Mutating an antibody against a bacterial DUF4250 domain-containing protein

Target: MDITHLEQLSSETLLGIVNEKLRLTCSSQAALFYELDIDKQLLESKLGDIGYHYDAISNQYKNPK

Starting antibody Fv, numbered sequentially along its heavy (H:) and light (L:) chains: VH: QVQLVQSGAEVKKPGSSVKVSCKASGGSISDYAVSWVRQAPGQGLEWMGWIFLYIDRINYAQKFQGRVIITADESSNTAYMELNSLKSEDTAVYYCAKTQGSYGSSGSGSSSRALDIWGQGTMVTVSS VL: DIVLTQTPLSLPVSLGDQASISCRSSQSLVNIFGNTKLHWYLQKPGQSPKLLIYKASNRASGVPDRFSGSGSGTDFTLKISRVEAEDLGVYFCSQTLSTKSYTFGAGTKLELK

A model of the two together, with the target as the first chain:
Amino acid sequence: MDITHLEQLSSETLLGIVNEKLRLTCSSQAALFYELDIDKQLLESKLGDIGYHYDAISNQYKNPK
Amino acid sequence: QVQLVQSGAEVKKPGSSVKVSCKASGGSISDYAVSWVRQAPGQGLEWMGWIFLYIDRINYAQKFQGRVIITADESSNTAYMELNSLKSEDTAVYYCAKTQGSYGSSGSGSSSRALDIWGQGTMVTVSS
Amino acid sequence: DIVLTQTPLSLPVSLGDQASISCRSSQSLVNIFGNTKLHWYLQKPGQSPKLLIYKASNRASGVPDRFSGSGSGTDFTLKISRVEAEDLGVYFCSQTLSTKSYTFGAGTKLELK
Repeated sequence: MDITHLEQLSSETLLGIVNEKLRLTCSSQAALFYELDIDKQLLESKLGDIGYHYDAISNQYKNPK
Repeated sequence: QVQLVQSGAEVKKPGSSVKVSCKASGGSISDYAVSWVRQAPGQGLEWMGWIFLYIDRINYAQKFQGRVIITADESSNTAYMELNSLKSEDTAVYYCAKTQGSYGSSGSGSSSRALDIWGQGTMVTVSS
Repeated sequence: DIVLTQTPLSLPVSLGDQASISCRSSQSLVNIFGNTKLHWYLQKPGQSPKLLIYKASNRASGVPDRFSGSGSGTDFTLKISRVEAEDLGVYFCSQTLSTKSYTFGAGTKLELK
């Protein structure tokens, strides 16, 4: 599947991609952003739109309710 | 602003090793990846590997796998590159360079894998 | 490894000329998020390389606006609108698509006629 631009991805699709990388290959938020080479503010804005924020204990973006 | 200052020139015999240091000032060396890049006389640039201390990761270029050891020490704010089993074709200027911005701390500006600050270079001459 | 081919290898100019340097990649340099991983450096004689352009078109801090980068996919161009003496040296393109393999073009020497 071709993913053309970050702005064109749904926040839910981006969440799945990011959490998969954090689960499998990226042991921290810094590792994630180094691997993705993407603007942290932009990523966190898109995930924040659906209520998800980085949780350092689980190393996942989560909705804290 | 971050500065990277490297150790001085070295003359080595074939079969020996060299260890070049790269001391950072103006910020923590753990906040970005440090790459090592070499340039043989009159030649282009050749990437050797990087270390990113904060995320505890190192990668080496395939060509140097098994001969290069890249390390870093947060307490001295210094990265190192050791190249073993030296040959005459290893004669080059060796640079350390850091990635643009910071990945591990809050800061303004963009982060990227581009190398925005370079050390002054260390000439390593391998001759018999 | 990704091969970057720069043309020309030597570019003689007069001061005040426009200059254009090409970098062609053996494969697309756009990652899955649409970010282009092509960068440009200038190395003046006896100096370390300096970052000019990152991610194809963004000028690094302190780089004059006479420098511009363009292109996408496999074809990239660095333009200098009016060459000044301080712009002379060797220009390298570089790609950072995968953290496991970074490569550089062979360089383009910008020199006076």

Nothing was measured in a lab: every structure and every mutation's effect is a computer prediction.

Problem. How does H:R57->Q, in CDR-H2, affect the starting design?

Solution. It scores about the same, so the start remains the running best. The arginine only grazes target residues T25 and E35 (target residues carry no prefix), and the glutamine makes no lasting contact. In this pose there seems to be little to lose.

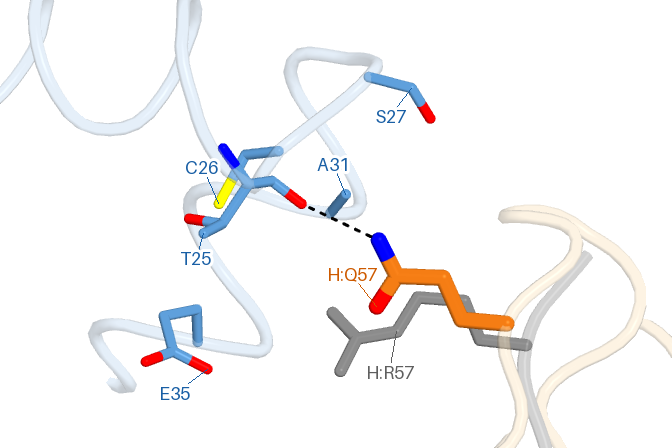
H:R57->Q near T25, S27 and E35, with the old side chain gray, the new one orange and target residues blue. Throughout, dashed lines are the polar contacts of just the one model drawn; a bond that most other predictions lack is treated as absent in the text.

Problem. What happens when H:I55->Y in CDR-H2 is combined with L:F33->M in CDR-L1?

Solution. The pair is predicted to improve binding and becomes the running best. H:Y55 keeps the isoleucine's contacts with A30 and A31 and adds packing and a hydrogen bond with E35. L:F33 lay against L9, L36 and I38, with a backbone hydrogen bond to L6; the flexible methionine instead rests on L6, I38, D39 and L42. The pose shifts, bringing H:R57 against E35. Neither mutation can be credited alone.

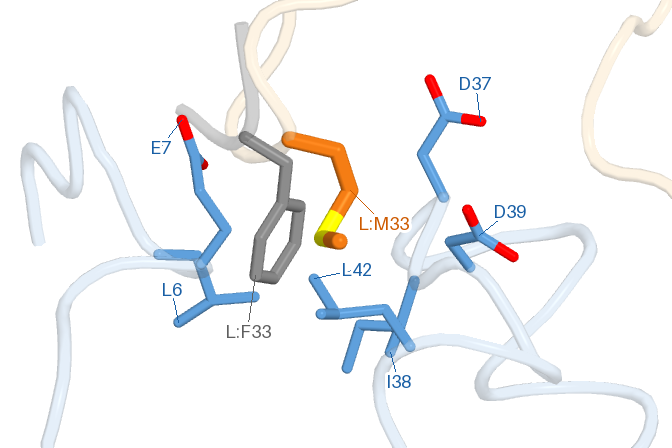
L:F33->M near L6, I38, D39 and L42, with the old binder overlaid on the new pose.

Problem. How do H:F52->L and H:R57->G, both in CDR-H2, compare with the running best?

Solution. They score below it and are dropped. Leucine still touches Y34, as the phenylalanine did, but has no ring to set against it. Glycine gives up the arginine's salt bridge to E35 and merely brushes A30, and the pose moves. Either change could be responsible.

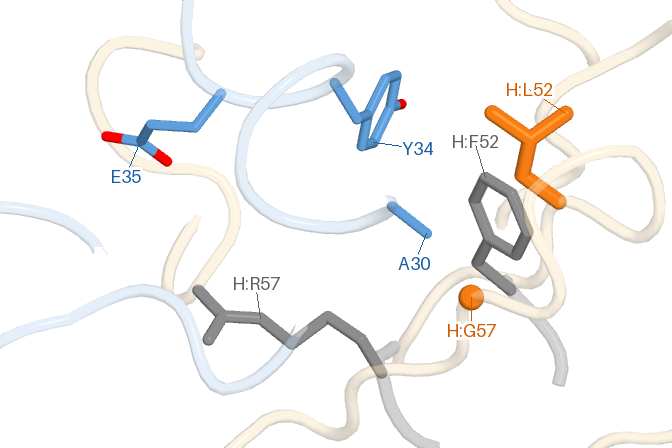
H:F52->L and H:R57->G near A30, Y34 and E35.

Problem. What does H:R57->Q do in the design carrying H:Y55 and L:M33?

Solution. It brings a large predicted gain and is carried forward. The salt bridge to E35 goes, but in a shifted pose the glutamine hydrogen-bonds to the backbones of T25 and S27 and to the S27 side chain, and packs against C26 and A31. Its amide can both donate and accept, which suits this polar loop. The same mutation was neutral earlier, so its value evidently depends on the rest of the binder.

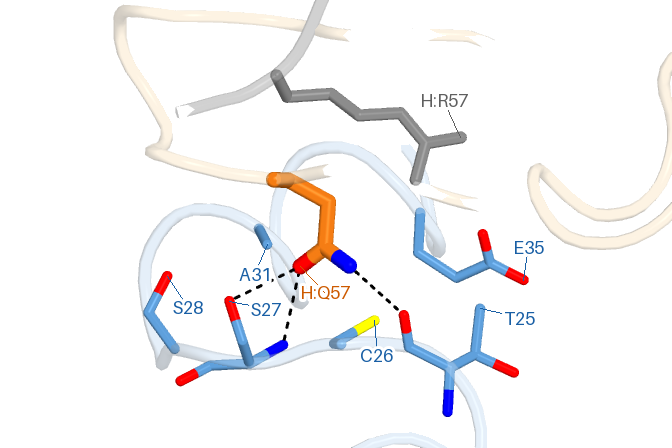
H:R57->Q near T25, C26, S27, A31 and E35.

Problem. What follows from H:S111->T in CDR-H3 together with L:M33->F?

Solution. The design scores far below the running best. Where the serine hardly reached D37, threonine hydrogen-bonds to D39 and K40. Phenylalanine, however, trades the methionine's contacts with L6 and D37 for L36, keeping I38. The pose shifts and H:Q57 loses its bonds to the target backbone. The rigid ring may fit poorly here, though the threonine could also contribute.

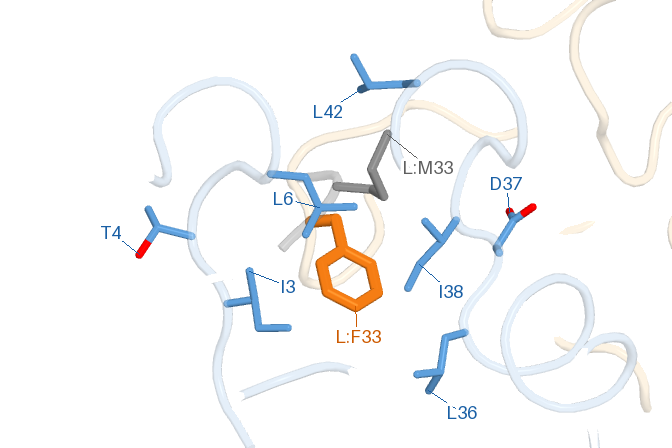
L:M33->F near L6, L36, D37 and I38.

Problem. How does the complex respond to H:Q57->L plus L:K100->L in CDR-L3?

Solution. There is no clear predicted change, and the running best stands. H:L57 replaces the glutamine's hydrogen bonds with packing on A30 and A31, while L:L100 settles against T25, which the lysine scarcely touched. Nonpolar contact may be making up for the lost bonds, so glutamine is not the only workable choice at H:57.

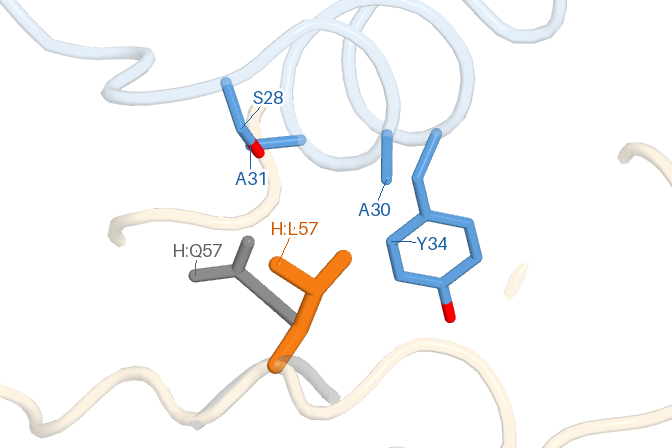
H:Q57->L near S28, A30 and A31, with the old binder overlaid on the new pose.

Problem. What is the effect of L:I32->L in CDR-L1?

Solution. It scores level with the running best and is not kept. The backbone hydrogen bond with L6 survives, and side-chain packing moves from L6 and L36 to L9 and I17. This hydrophobic patch appears to accept either shape.

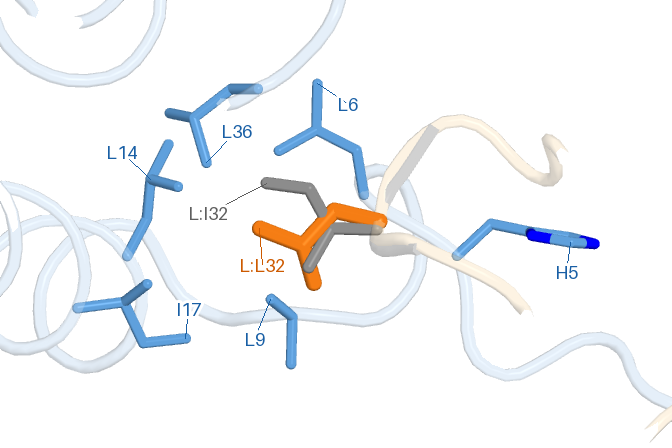
L:I32->L near L6, L9, I17 and L36.

Problem. And next door, what about L:M33->N?

Solution. It is predicted to destabilize the complex severely. Methionine's packing on L6, D37 and I38 gives way to a hydrogen bond with the D37 backbone, and H:R113 in CDR-H3 loses its salt bridge to D37. A short polar side chain probably cannot cover the greasy L6 and I38.

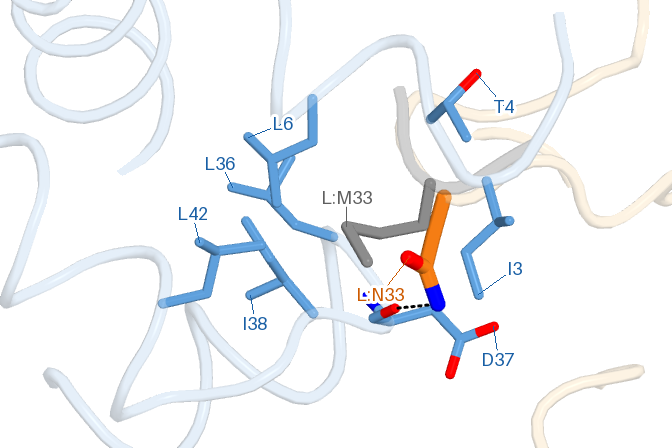
L:M33->N near L6, D37 and I38.

Problem. How does H:Y55->M fare alongside L:M33->D?

Solution. The result is a large predicted loss. The tyrosine lay on A30, A31 and Y34, and L:M33 on L6, D37 and I38, but the new design cannot be placed reliably, so contacts offer no explanation. A negative charge beside D37 and hydrophobic residues is a plausible liability, although its effect is not isolated.

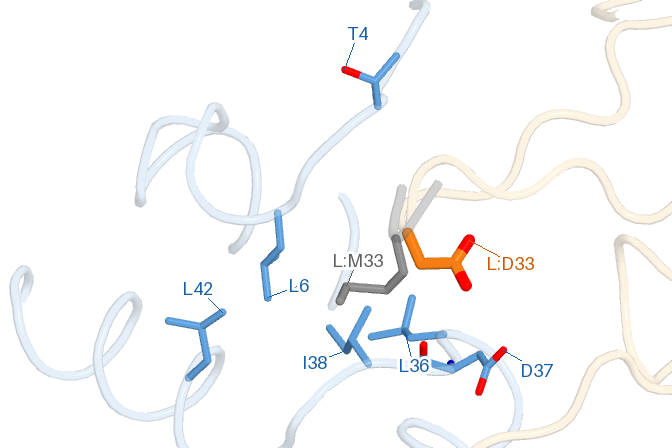
L:M33->D near L6, D37 and I38.

Problem. What does L:T99->S, which removes a methyl group in CDR-L3, do?

Solution. It is predicted to impair binding greatly. Serine keeps the threonine's hydrogen bonds to E35 but no longer packs on Y34 and E35. Bonds from H:Q57 to S27 and from L:S98 to E35 also vanish. The methyl group seems to supply a snug fit that the hydroxyl cannot.

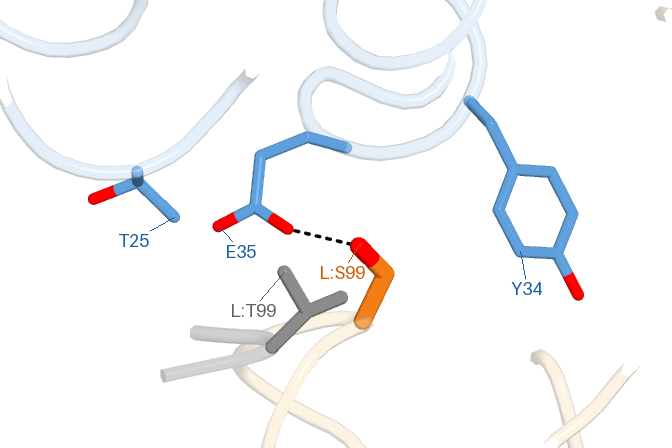
L:T99->S near T25, Y34 and E35.

Problem. What comes of H:N59->Y in CDR-H2?

Solution. It scores far below the running best. The asparagine only skims T25, and the tyrosine finds no stable contact. Nearby H:Q57 loses its hold on A31 and on the T25 and S27 backbones, suggesting that the bulky ring disturbs its neighbour.

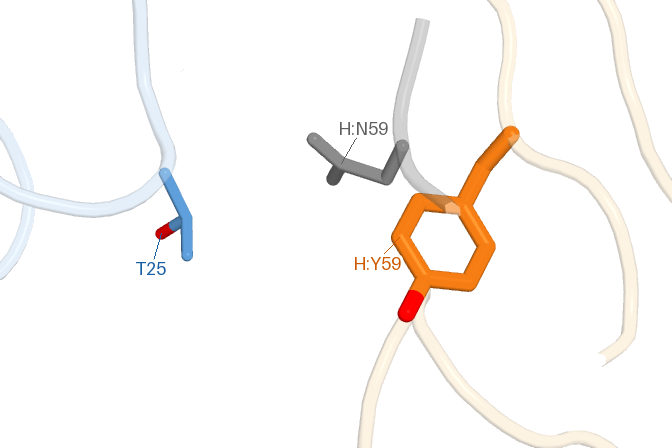
H:N59->Y near T25.

Problem. How does the combination of H:Y55->I and L:T99->I compare?

Solution. It scores above the running best and takes its place. H:I55, the starting residue, covers A30, A31 and Y34 just as tyrosine did. L:I99 gives up the hydroxyl's bond to E35, but keeps its own backbone bond to E35, still packs on Y34 and E35, and reaches T25. H:N59 gains a bond to the T25 backbone, and H:R113 a salt bridge to E35. Fuller packing at L:99 is a reasonable explanation, but the two mutations share the result.

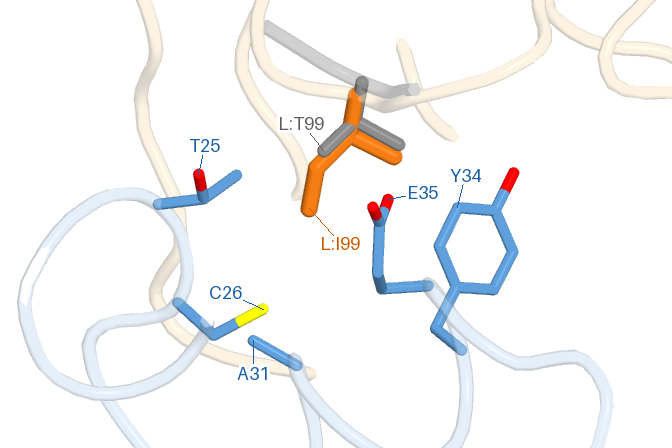
L:T99->I near T25, Y34 and E35.

Problem. What happens with H:N59->T and L:I99->H together?

Solution. This is a predicted loss, and both are discarded. Threonine does not reproduce the asparagine's bond to the T25 backbone. Histidine retains T25 and E35 but leaves Y34. Either lapse may matter, and new contacts elsewhere with L24, S28 and D37 apparently do not compensate.

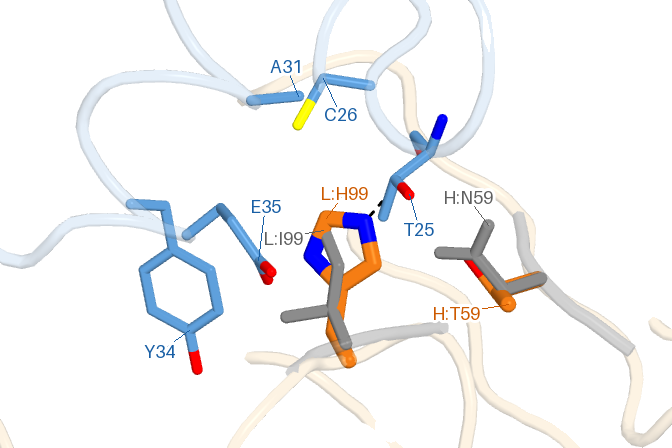
L:I99->H and H:N59->T near T25, Y34 and E35.

Problem. What is the outcome of L:S28->G in CDR-L1 with L:I99->S?

Solution. The pair is predicted to destabilize the complex greatly. L:S28 had only a glancing contact with M1, and glycine has no steady one. L:S99 hydrogen-bonds to E35 but loses the packing on T25, Y34 and E35, and the H:N59 bond to T25 and H:R113 salt bridge to E35 disappear. Since serine alone was costly here before, it is the likelier cause.

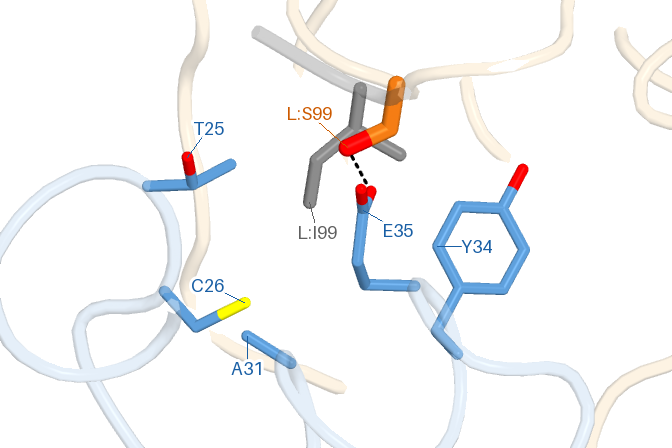
L:I99->S near T25, Y34 and E35.

Problem. How does the design respond to H:R113->Y and L:I32->Q?

Solution. It scores far below the running best and adopts a different pose. Arginine formed salt bridges with E35 and D37 and bonded to the Y34 and E35 backbones; uncharged tyrosine only rests on Y34. L:Q32 leaves L6 and L9, keeps L36, and hydrogen-bonds to T25 and E35. A charged anchor and a hydrophobic one go at once, so their costs cannot be separated.

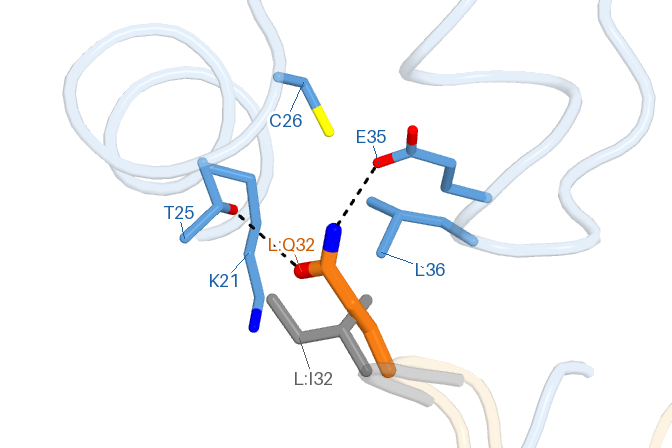
L:I32->Q near T25, E35 and L36, with the old binder overlaid on the new pose.

Problem. What do L:V30->I and L:I32->T, both in CDR-L1, do?

Solution. They give a large predicted loss. L:V30 is only marginally in touch with I3, and its replacement holds no contact. L:T32 loses the packing on L6, L9 and L36, and its backbone bond moves from L6 to H5. The pose shifts, and H:D56 and H:Q57 let go of S27. Threonine may be too small and polar for this patch, though it is not tested alone.

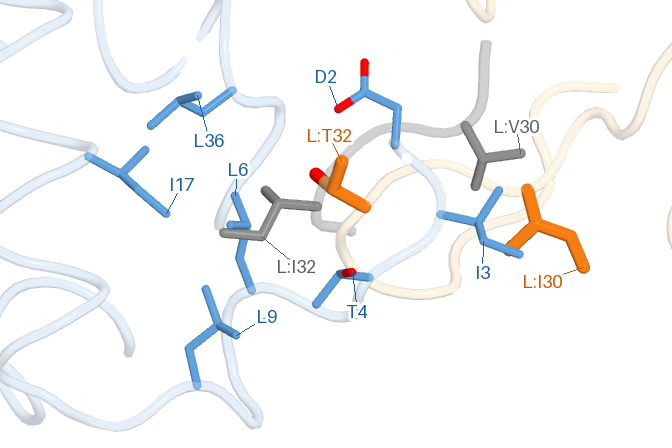
L:I32->T and L:V30->I near I3, L6, L9 and L36.

Problem. What results from H:F52->Y with L:M33->L?

Solution. The pair is predicted to impair binding sharply and is not kept. H:Y52 lies on Y34 as phenylalanine did. L:L33 keeps L6 and D37 but exchanges I38 for M1, while L:I32 loses its packing and backbone bond with L6, and H:N59 its bond to T25. Branched leucine may unsettle the loop, but the added hydroxyl at H:52 cannot be ruled out.

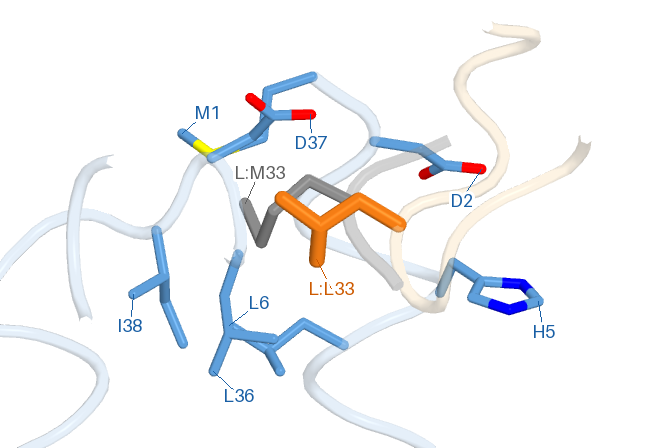
L:M33->L near M1, L6, D37 and I38.

The overall best design carries H:R57->Q, L:F33->M and L:T99->I, with H:55 back at isoleucine. It scores far above the start, and its interface is predicted with confidence.

Final sequence: VH: QVQLVQSGAEVKKPGSSVKVSCKASGGSISDYAVSWVRQAPGQGLEWMGWIFLYIDQINYAQKFQGRVIITADESSNTAYMELNSLKSEDTAVYYCAKTQGSYGSSGSGSSSRALDIWGQGTMVTVSS VL: DIVLTQTPLSLPVSLGDQASISCRSSQSLVNIMGNTKLHWYLQKPGQSPKLLIYKASNRASGVPDRFSGSGSGTDFTLKISRVEAEDLGVYFCSQTLSIKSYTFGAGTKLELK

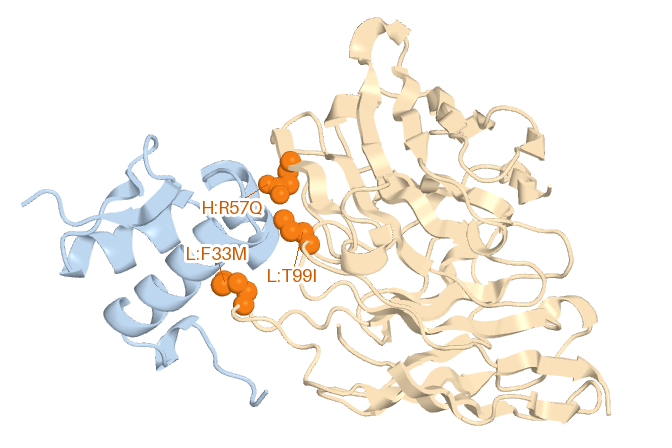
The whole final complex, with the target pale blue, the binder pale orange and side chains that differ from the start as orange spheres.

The predictions favor a binder that surrounds target Y34 with aromatic and aliphatic side chains: H:W50, H:F52, H:I55 and L:I99. At L:99, favor a branched residue that packs on Y34 and E35, and avoid serine even though it can hydrogen-bond. For acidic E35 and D37, the best design supplies positive charge from H:R113 and L:K37, backed by polar L:N31, L:N35 and L:S98.

The patch around L6, L9, L36 and I38 appears to want isoleucine or leucine at L:32 and methionine at L:33. Designs with polar residues at either position score far lower, as do those replacing that methionine with phenylalanine or leucine, though most of these carry a second mutation.

Along T25 to S27, the predictions favor glutamine at H:57 and asparagine at H:59, whose amides bond to the target backbone. Leucine at H:57 is tolerated alongside L:L100, while tyrosine at H:59 is best avoided. Because one mutation can be neutral in one design and valuable in another, these preferences are safest within this pose.